Review of a nanobody design against VacJ

The target is VacJ from Phaeodactylibacter, in a sequence that may be a single domain of the protein. Its binding site is built around a helix and the loop that follows, where acidic side chains lie among aliphatic and aromatic ones.

Target sequence: MDFYKINRTALVVKPKPALIEWANEVFPEQPLDYADMDQHDEADIFLLPDFEDVEDVLSHLKANVEDLLSVLLEGWSLDENDWPETLDWALFERFYDYHVETMVTDTIEED

The binder is a 121-residue nanobody (VHH) that starts as: QVQLQESGGGLVQAGGSLRLSCAASGRTRRIETTGWYRQAPGKERELVATITSGGSTNYADSVRGRFTIARDNAKNTVYLQMNSLNPEDTAVYYCNAYVNLRKRNVDEDYWGQGTQVTVSS

Predicted starting complex, target first:
Amino acid sequence: MDFYKINRTALVVKPKPALIEWANEVFPEQPLDYADMDQHDEADIFLLPDFEDVEDVLSHLKANVEDLLSVLLEGWSLDENDWPETLDWALFERFYDYHVETMVTDTIEED
Amino acid sequence: QVQLQESGGGLVQAGGSLRLSCAASGRTRRIETTGWYRQAPGKERELVATITSGGSTNYADSVRGRFTIARDNAKNTVYLQMNSLNPEDTAVYYCNAYVNLRKRNVDEDYWGQGTQVTVSS
């Protein structure tokens, strides 16, 4: 197995209880328990461009938050009428915890 | 939501060829498998061919070797090339897109309106 350091920033996004509360309101027939989902590891990972500063990462996320939320919410429903009406940074912070990692190693050599 | 639009059906002589197209629009990023099904008068709808997002294909025995499914990702379009057609291939052909909403573990299928293929002897 080979190890390749890549010039990318990883964004790790994990659900907060408010996301599960929203899902249970919209899809009440099969309710979820947040405690069970934490044990099952519901994190999503995104590879971002390599940024020099953490402030640049945050600015990039805020500028693209509607797209980021859309991709995340597609995992729950493809019907936008099921989603909150406004997809902004406040909603992202209400639904998700996140952190960034700058040491990303790929075990597959890119072409 | 996913919308599917079929095209390319019509009347063709036995031994002839047709190419069906299925254009997908809407929120297509979660589509895992796209396929073609057909329904002849008085029969149940049957699988013809599928292609996964990874490119793996599957064919019904009755069409293997004669039909080819392919995908053009740039156009969000799946094609069914139908060669050596015979009258038993006469049916309405439907495009299907399969989606799994993994956060809720729910399977969803989206269907086109269908396109008629008629093979005359």
């Amino acid at each position: 197995m080979d190890f390749y350091k890549i010039n990318r920033t990883a964004l790790v996004v994990k659900p907060k209880p408010a996301l599960i509360e929203w899902a249970n309101e919209v899809f009440p027939e099969q309710p979820l328990d947040y405690a069970d989902m934490d044990q099952h590891d519901e994190a999503d990972i995104f590879l971002l461009p390599d940024f020099e500063d953490v402030e640049d990462v945050l600015s990039h996320l805020k500028a693209n938050v509607e797209d980021l939320l859309s991709v995340l919410l597609e995992g729950w429903s493809l019907d936008e009428n099921d989603w909150p009406e406004t997809l902004d940074w406040a909603l992202f912070e209400r639904f998700y915890d996140y952190h960034v990692e700058t040491m990303v190693t790929d075990t597959i050599e890119e072409d | 939501q996913v919308q599917l639009q079929e095209s390319g059906g019509g009347l063709v002589q036995a031994g002839g060829s047709l190419r069906l197209s299925c254009a997908a629009s809407g929120r297509t990023r979660r589509i895992e498998t796209t396929g073609w099904y057909r329904q002849a008068p008085g029969k149940e709808r049957e699988l013809v061919a599928t292609i996964t997002s990874g490119g793996s294909t599957n064919y019904a025995d009755s069409v293997r070797g004669r039909f080819t499914i392919a995908r053009d990702n740039a156009k969000n379009t799946v094609y069914l090339q139908m060669n050596s057609l015979n009258p038993e291939d006469t049916a309405v052909y439907y495009c299907n897109a399969y989606v799994n909403l993994r956060k809720r573990n729910v399977d969803e299928d989206y269907w086109g309106q269908g396109t008629q293929v008629t093979v005359s002897s």

All structures and binding outcomes here are computed, and none has been tested by experiment. Residues are numbered sequentially along each chain, with no antibody scheme applied.

In the starting model, CDR1 arginines R27, R29 and R30 gather around target E74. In CDR3, V99, L101 and Y110 rest on target L78, K103 pairs with target E42 and D44, and R104 lies against target F27 and W76. Framework Q1 forms a backbone hydrogen bond with target L78. Each design is made from, and compared with, the best so far, called the current lead.

The complex formed by the target and the binder bearing E108L is predicted to be tighter than the starting one. This CDR3 glutamate has no stable contact, whereas leucine joins the side chains around target L78. Binder R30 also gains a hydrogen bond to the target V71 backbone, while K103 loses its backbone bond to target G75. Added nonpolar contact and less negative charge near an acidic site may both help. This design becomes the current lead.

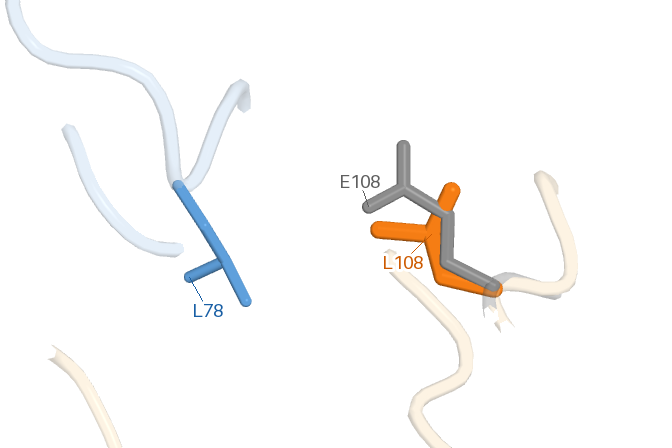
E108L beside target L78, with the old side chain in gray, the new one in orange and the target in blue. Only one of the repeated predictions is pictured each time, with dashes for its possible hydrogen bonds; the discussion ignores those that don't recur across predictions.

Think of Y110R as a large downgrade to predicted binding. The CDR3 tyrosine lies against target L78, but arginine finds no lasting partner, and binder R30 loses its hold on target V71 and E74. A charged, flexible side chain is probably a poor substitute for a ring covering a leucine.

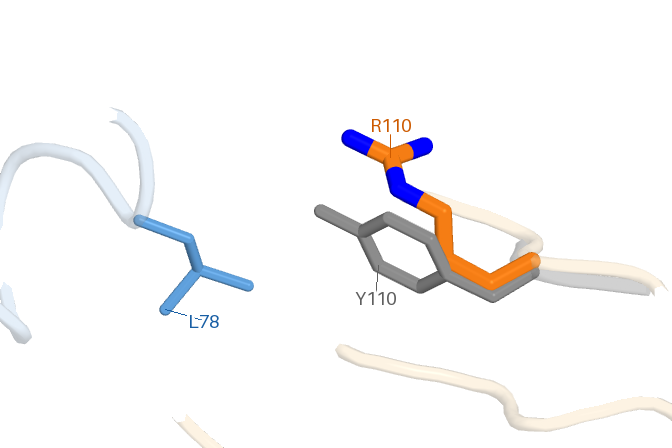
Y110R beside target L78.

My guess from the models is that R27N+R30L strengthens binding. In CDR1, N27 trades the arginine's salt bridges with target E74 and E80 for hydrogen bonds, staying on L78 but leaving W83. L30 still touches target E74 but gives up G75 and the hydrogen bonds to the target backbone. Binder R29 now bonds to the target V71 backbone, and L101 reaches target S77. Thinning the arginine cluster may let R29 settle, though neither change can be credited alone. The current lead is now E108L+R27N+R30L.

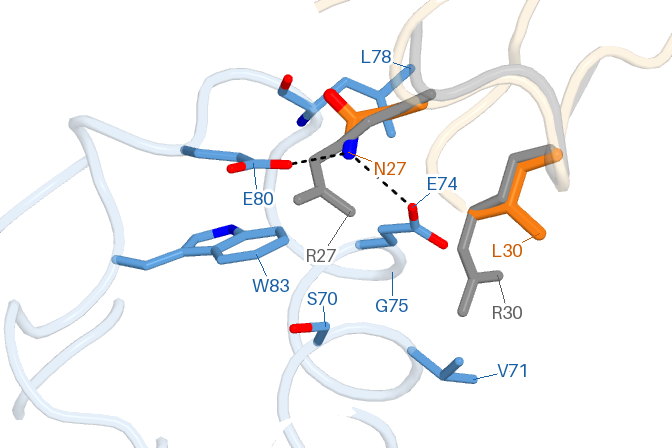
R27N+R30L among target residues including V71, E74, L78 and E80.

R104I+Y110L is predicted to disfavor complex formation strongly. In the current lead, R104 lies on target F27 and W76 and bonds to the W76 backbone, while Y110 covers target L78. The variant cannot be placed reliably, so its contacts are unknown. Both CDR3 replacements are shorter, and isoleucine has no side-chain hydrogen bond donor, so either could be responsible.

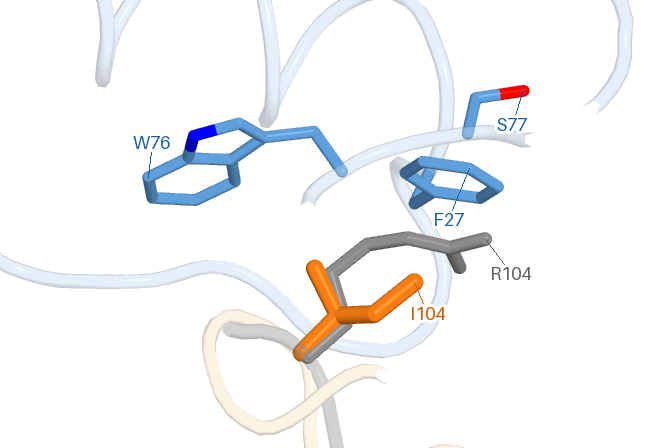
R104I with target F27, W76 and S77.

The L30I+L101P mutant is expected to bind the target far less avidly than the current lead. L30 touches target E74 and L101 touches target S77 and L78 beforehand, but no dependable arrangement emerges afterward. Proline restricts the backbone and could distort CDR3, although the branching of I30 may also matter.

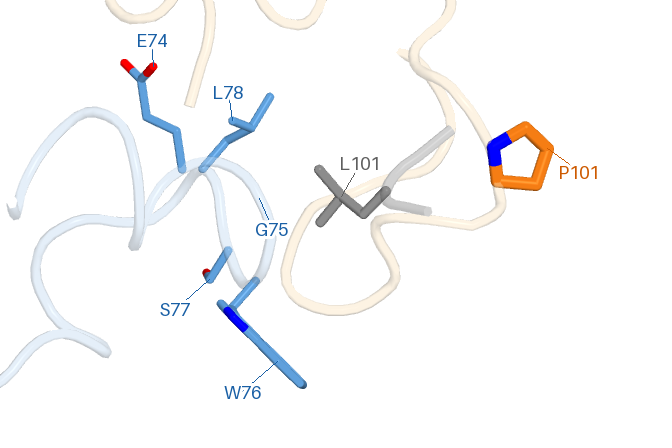
L101P, laid onto the earlier design's pose, with target E74 through L78.

With E32D on the binder, predicted affinity roughly matches that of the current lead. Neither acid at this CDR1 position makes a persistent target contact, so shortening the side chain while keeping its charge plausibly matters little. The change is not carried forward.

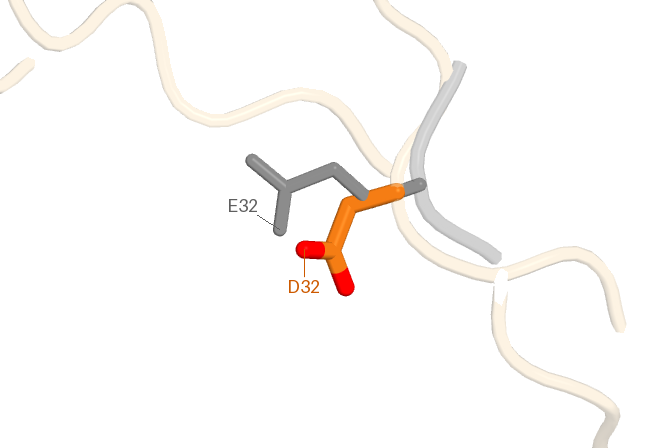
E32D, with no target residue near enough to be drawn.

The modelled complex with the binder bearing R29K+K103N is much looser than with the current lead. R29 pairs with target E74 and both touches V71 and bonds to its backbone; lysine maintains none of this, despite its charge. N103 stays against target G75 and W76 and hydrogen bonds to them, but loses the salt bridge to target D44, which binder R102 picks up. Other losses include the bond from binder N27 to target E80. The new contacts apparently do not compensate, and the cost cannot be divided between the changes.

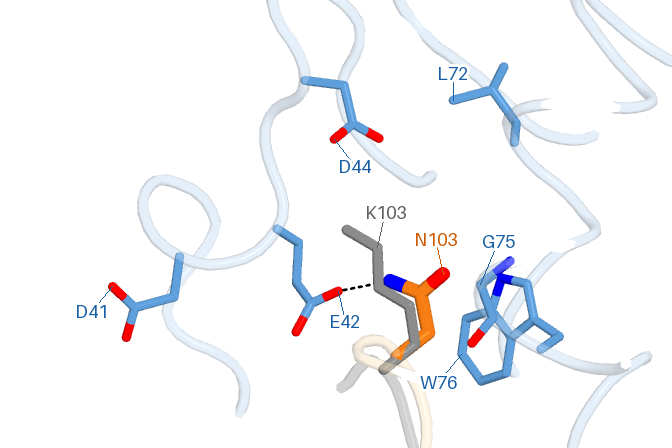
K103N with target residues including D44, G75 and W76.

Think of R29V as a severe downgrade to computed binding. Valine can supply neither the salt bridge to target E74 nor the side-chain hydrogen bond to the target V71 backbone, and the binder's placement becomes uncertain. As a lone change, it points directly to the importance of this arginine.

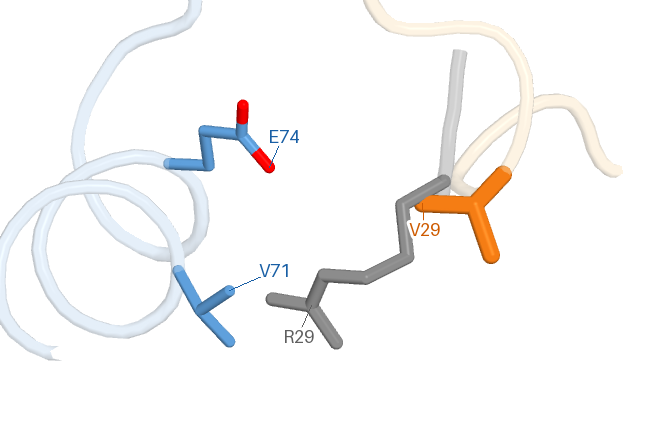
R29V with target V71 and E74.

My prediction is that R29L+R102V weakens binding greatly. L29 only grazes target V71 and E74, and binder N27 loses its bond to target E80. In CDR3, R102 merely brushes target G75, and valine there has no regular contact. Losing the polar interactions of R29 is the likelier cause, though a contribution from position 102 remains possible.

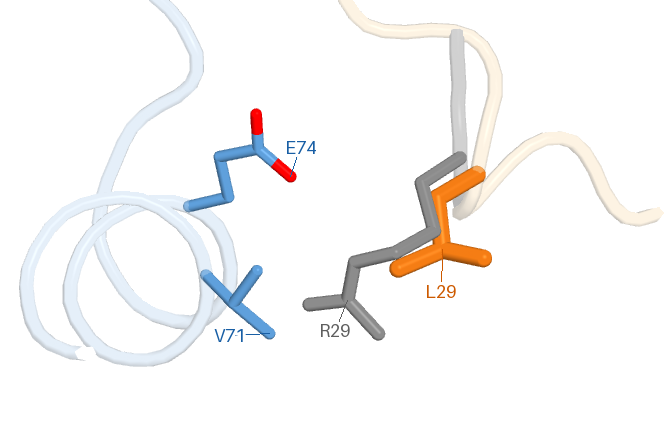
R29L with target V71 and E74.

N27Y+R29L is expected to disfavor complex formation heavily. No trustworthy bound structure results. The arginine that engages target V71 and E74 is again missing, and a bulky ring replaces the asparagine that bonds to target E74 and E80. Since removing R29 could be enough by itself, this says little about tyrosine at position 27.

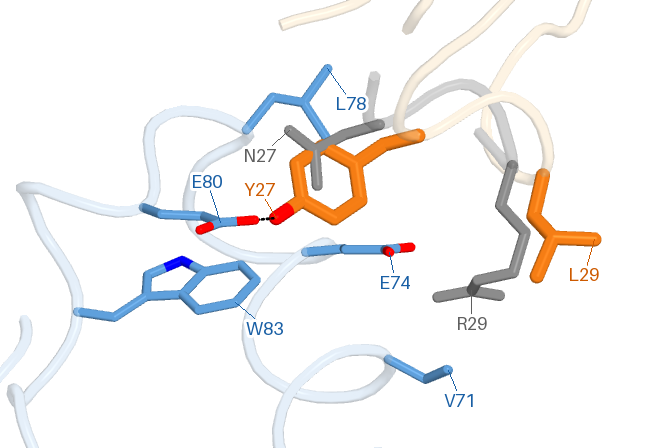
N27Y+R29L with target V71, E74, L78, E80 and W83.

The L108W mutant should, by prediction, bind much less avidly than the current lead. Leucine rests on target L78, while tryptophan makes no sustained contact. Binder V99 also comes off target L78, Q1 leaves target D79, and N27 loses its bond to target E80. The indole is probably too large to fit, which suggests that hydrophobicity alone is not enough here.

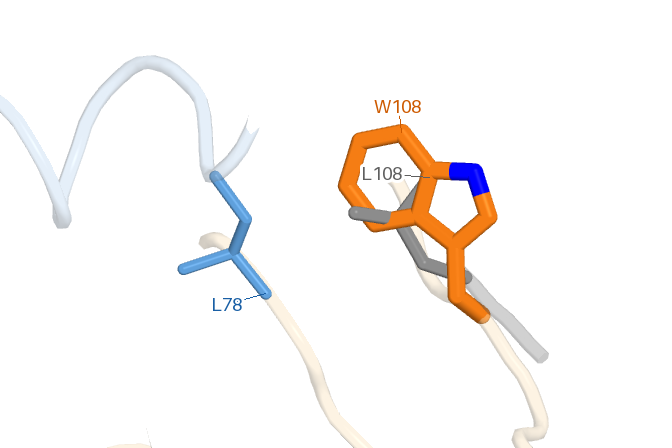
L108W beside target L78.

With R29G+K103G on the binder, computed affinity falls far below that of the current lead. The glycines remove the side chains that form salt bridges to target E74 and D44 and lie against target V71, G75 and W76. The model offers no clear binding mode. Lost charge pairing and floppier loops are both plausible causes.

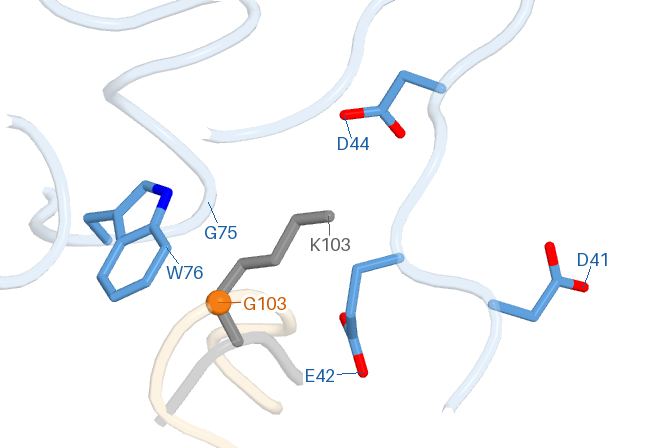
K103G with target D41, E42, D44, G75 and W76.

The complex formed with the binder bearing N27D+K103R is predicted to be far looser than with the current lead. Its geometry is too uncertain for contacts to explain the result. Aspartate would put a negative charge where N27 bonds to target E74 and E80, and arginine may not fit where lysine sits by target D44, G75 and W76. Neither change is tested alone.

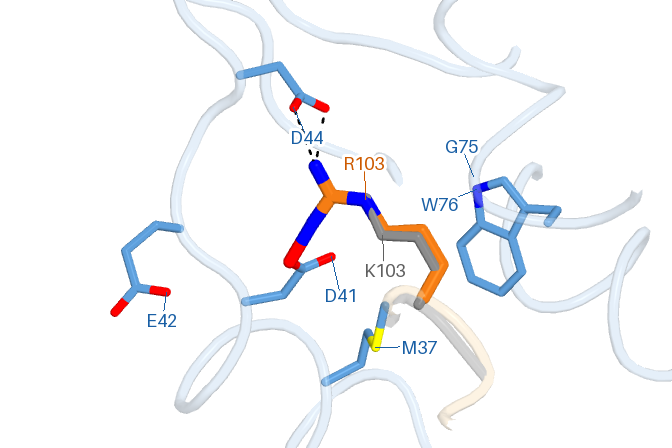
K103R with target residues including E42, D44, G75 and W76.

Think of R29H+L101F as a major downgrade to expected binding. The variant has no reliable position on the target. Histidine is shorter than arginine and mostly neutral, so it is unlikely to keep the salt bridge to target E74. Phenylalanine may crowd the spot where L101 meets target S77 and L78, but the loss of R29 obscures its effect.

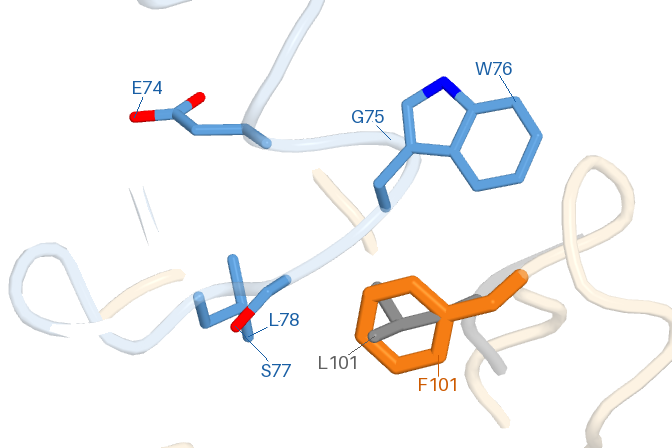
L101F with target E74 through L78.

My guess from the models is that L30R+R102T weakens binding. The restored R30 keeps contact with target E74, adds L78 and bonds to the V71 backbone, while binder R29 loses its own bond to that backbone. T102, like the arginine before it, only skims target G75. The neighboring CDR1 arginines may compete for one backbone partner, consistent with the earlier gain when R30 is replaced, but position 30 is never changed alone.

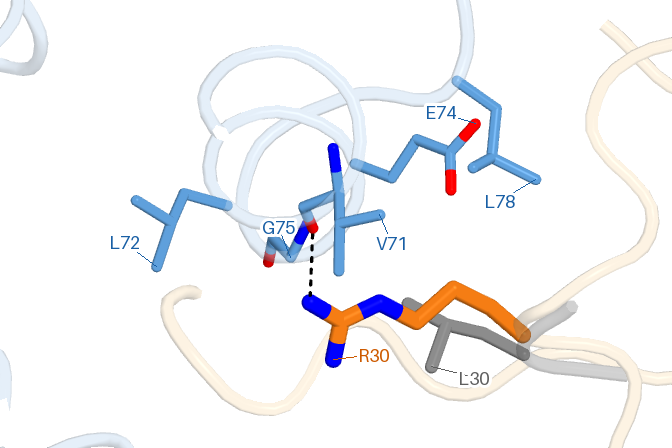
L30R with target V71, L72, E74, G75 and L78.

R29F is predicted to disfavor complex formation sharply. Phenylalanine makes only glancing contact with target V71 and E74, without the arginine's hydrogen bond or salt bridge. Binder Q1 leaves target D79, N27 loses its bond to target E80, and L108 comes off target L78. Bulk apparently cannot replace the arginine's polar interactions.

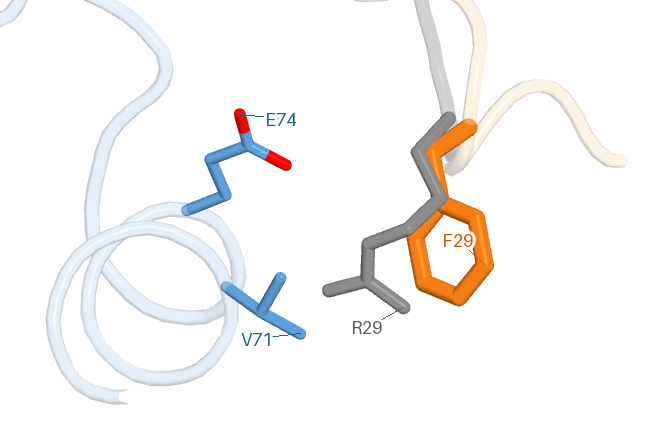
R29F with target V71 and E74.

The best design overall is R27N+R30L+E108L. It is predicted to bind far better than the starting nanobody, with moderate confidence in the modelled interface.

Final sequence: QVQLQESGGGLVQAGGSLRLSCAASGNTRLIETTGWYRQAPGKERELVATITSGGSTNYADSVRGRFTIARDNAKNTVYLQMNSLNPEDTAVYYCNAYVNLRKRNVDLDYWGQGTQVTVSS

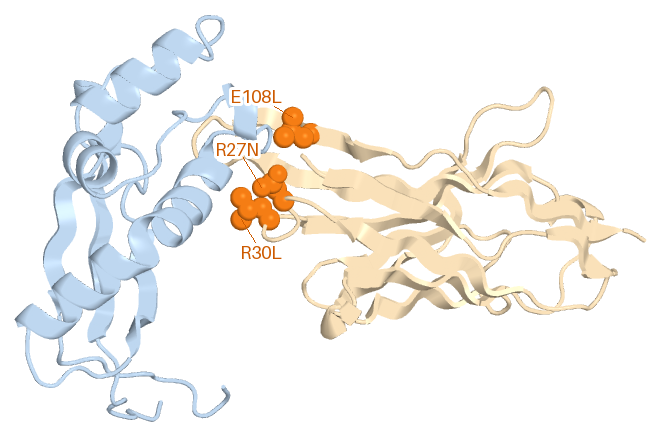
The final complex, with the target in pale blue, the binder in pale orange and the side chains changed by R27N+R30L+E108L as orange spheres.

The predictions favor arginine at binder position 29, where it can engage both target E74 and the V71 backbone; every design that replaces it fares far worse. Around it, they favor the uncharged pair N27 and L30, with the asparagine hydrogen bonding to target E74 and E80. Target L78 is best served by a largely nonpolar cover from binder V99, L101, L108 and Y110, and single changes support leucine at 108 and tyrosine at 110. K103 at target D44 and R104 on target F27 and W76 look worth keeping, although the evidence for them, as for L101, comes from paired changes. Position 32 accepts either acid. The predictions argue against nonpolar replacements for R29, tryptophan at 108 and charged side chains at 108 or 110, and more tentatively against an acid at 27, arginine at 30 and proline at 101.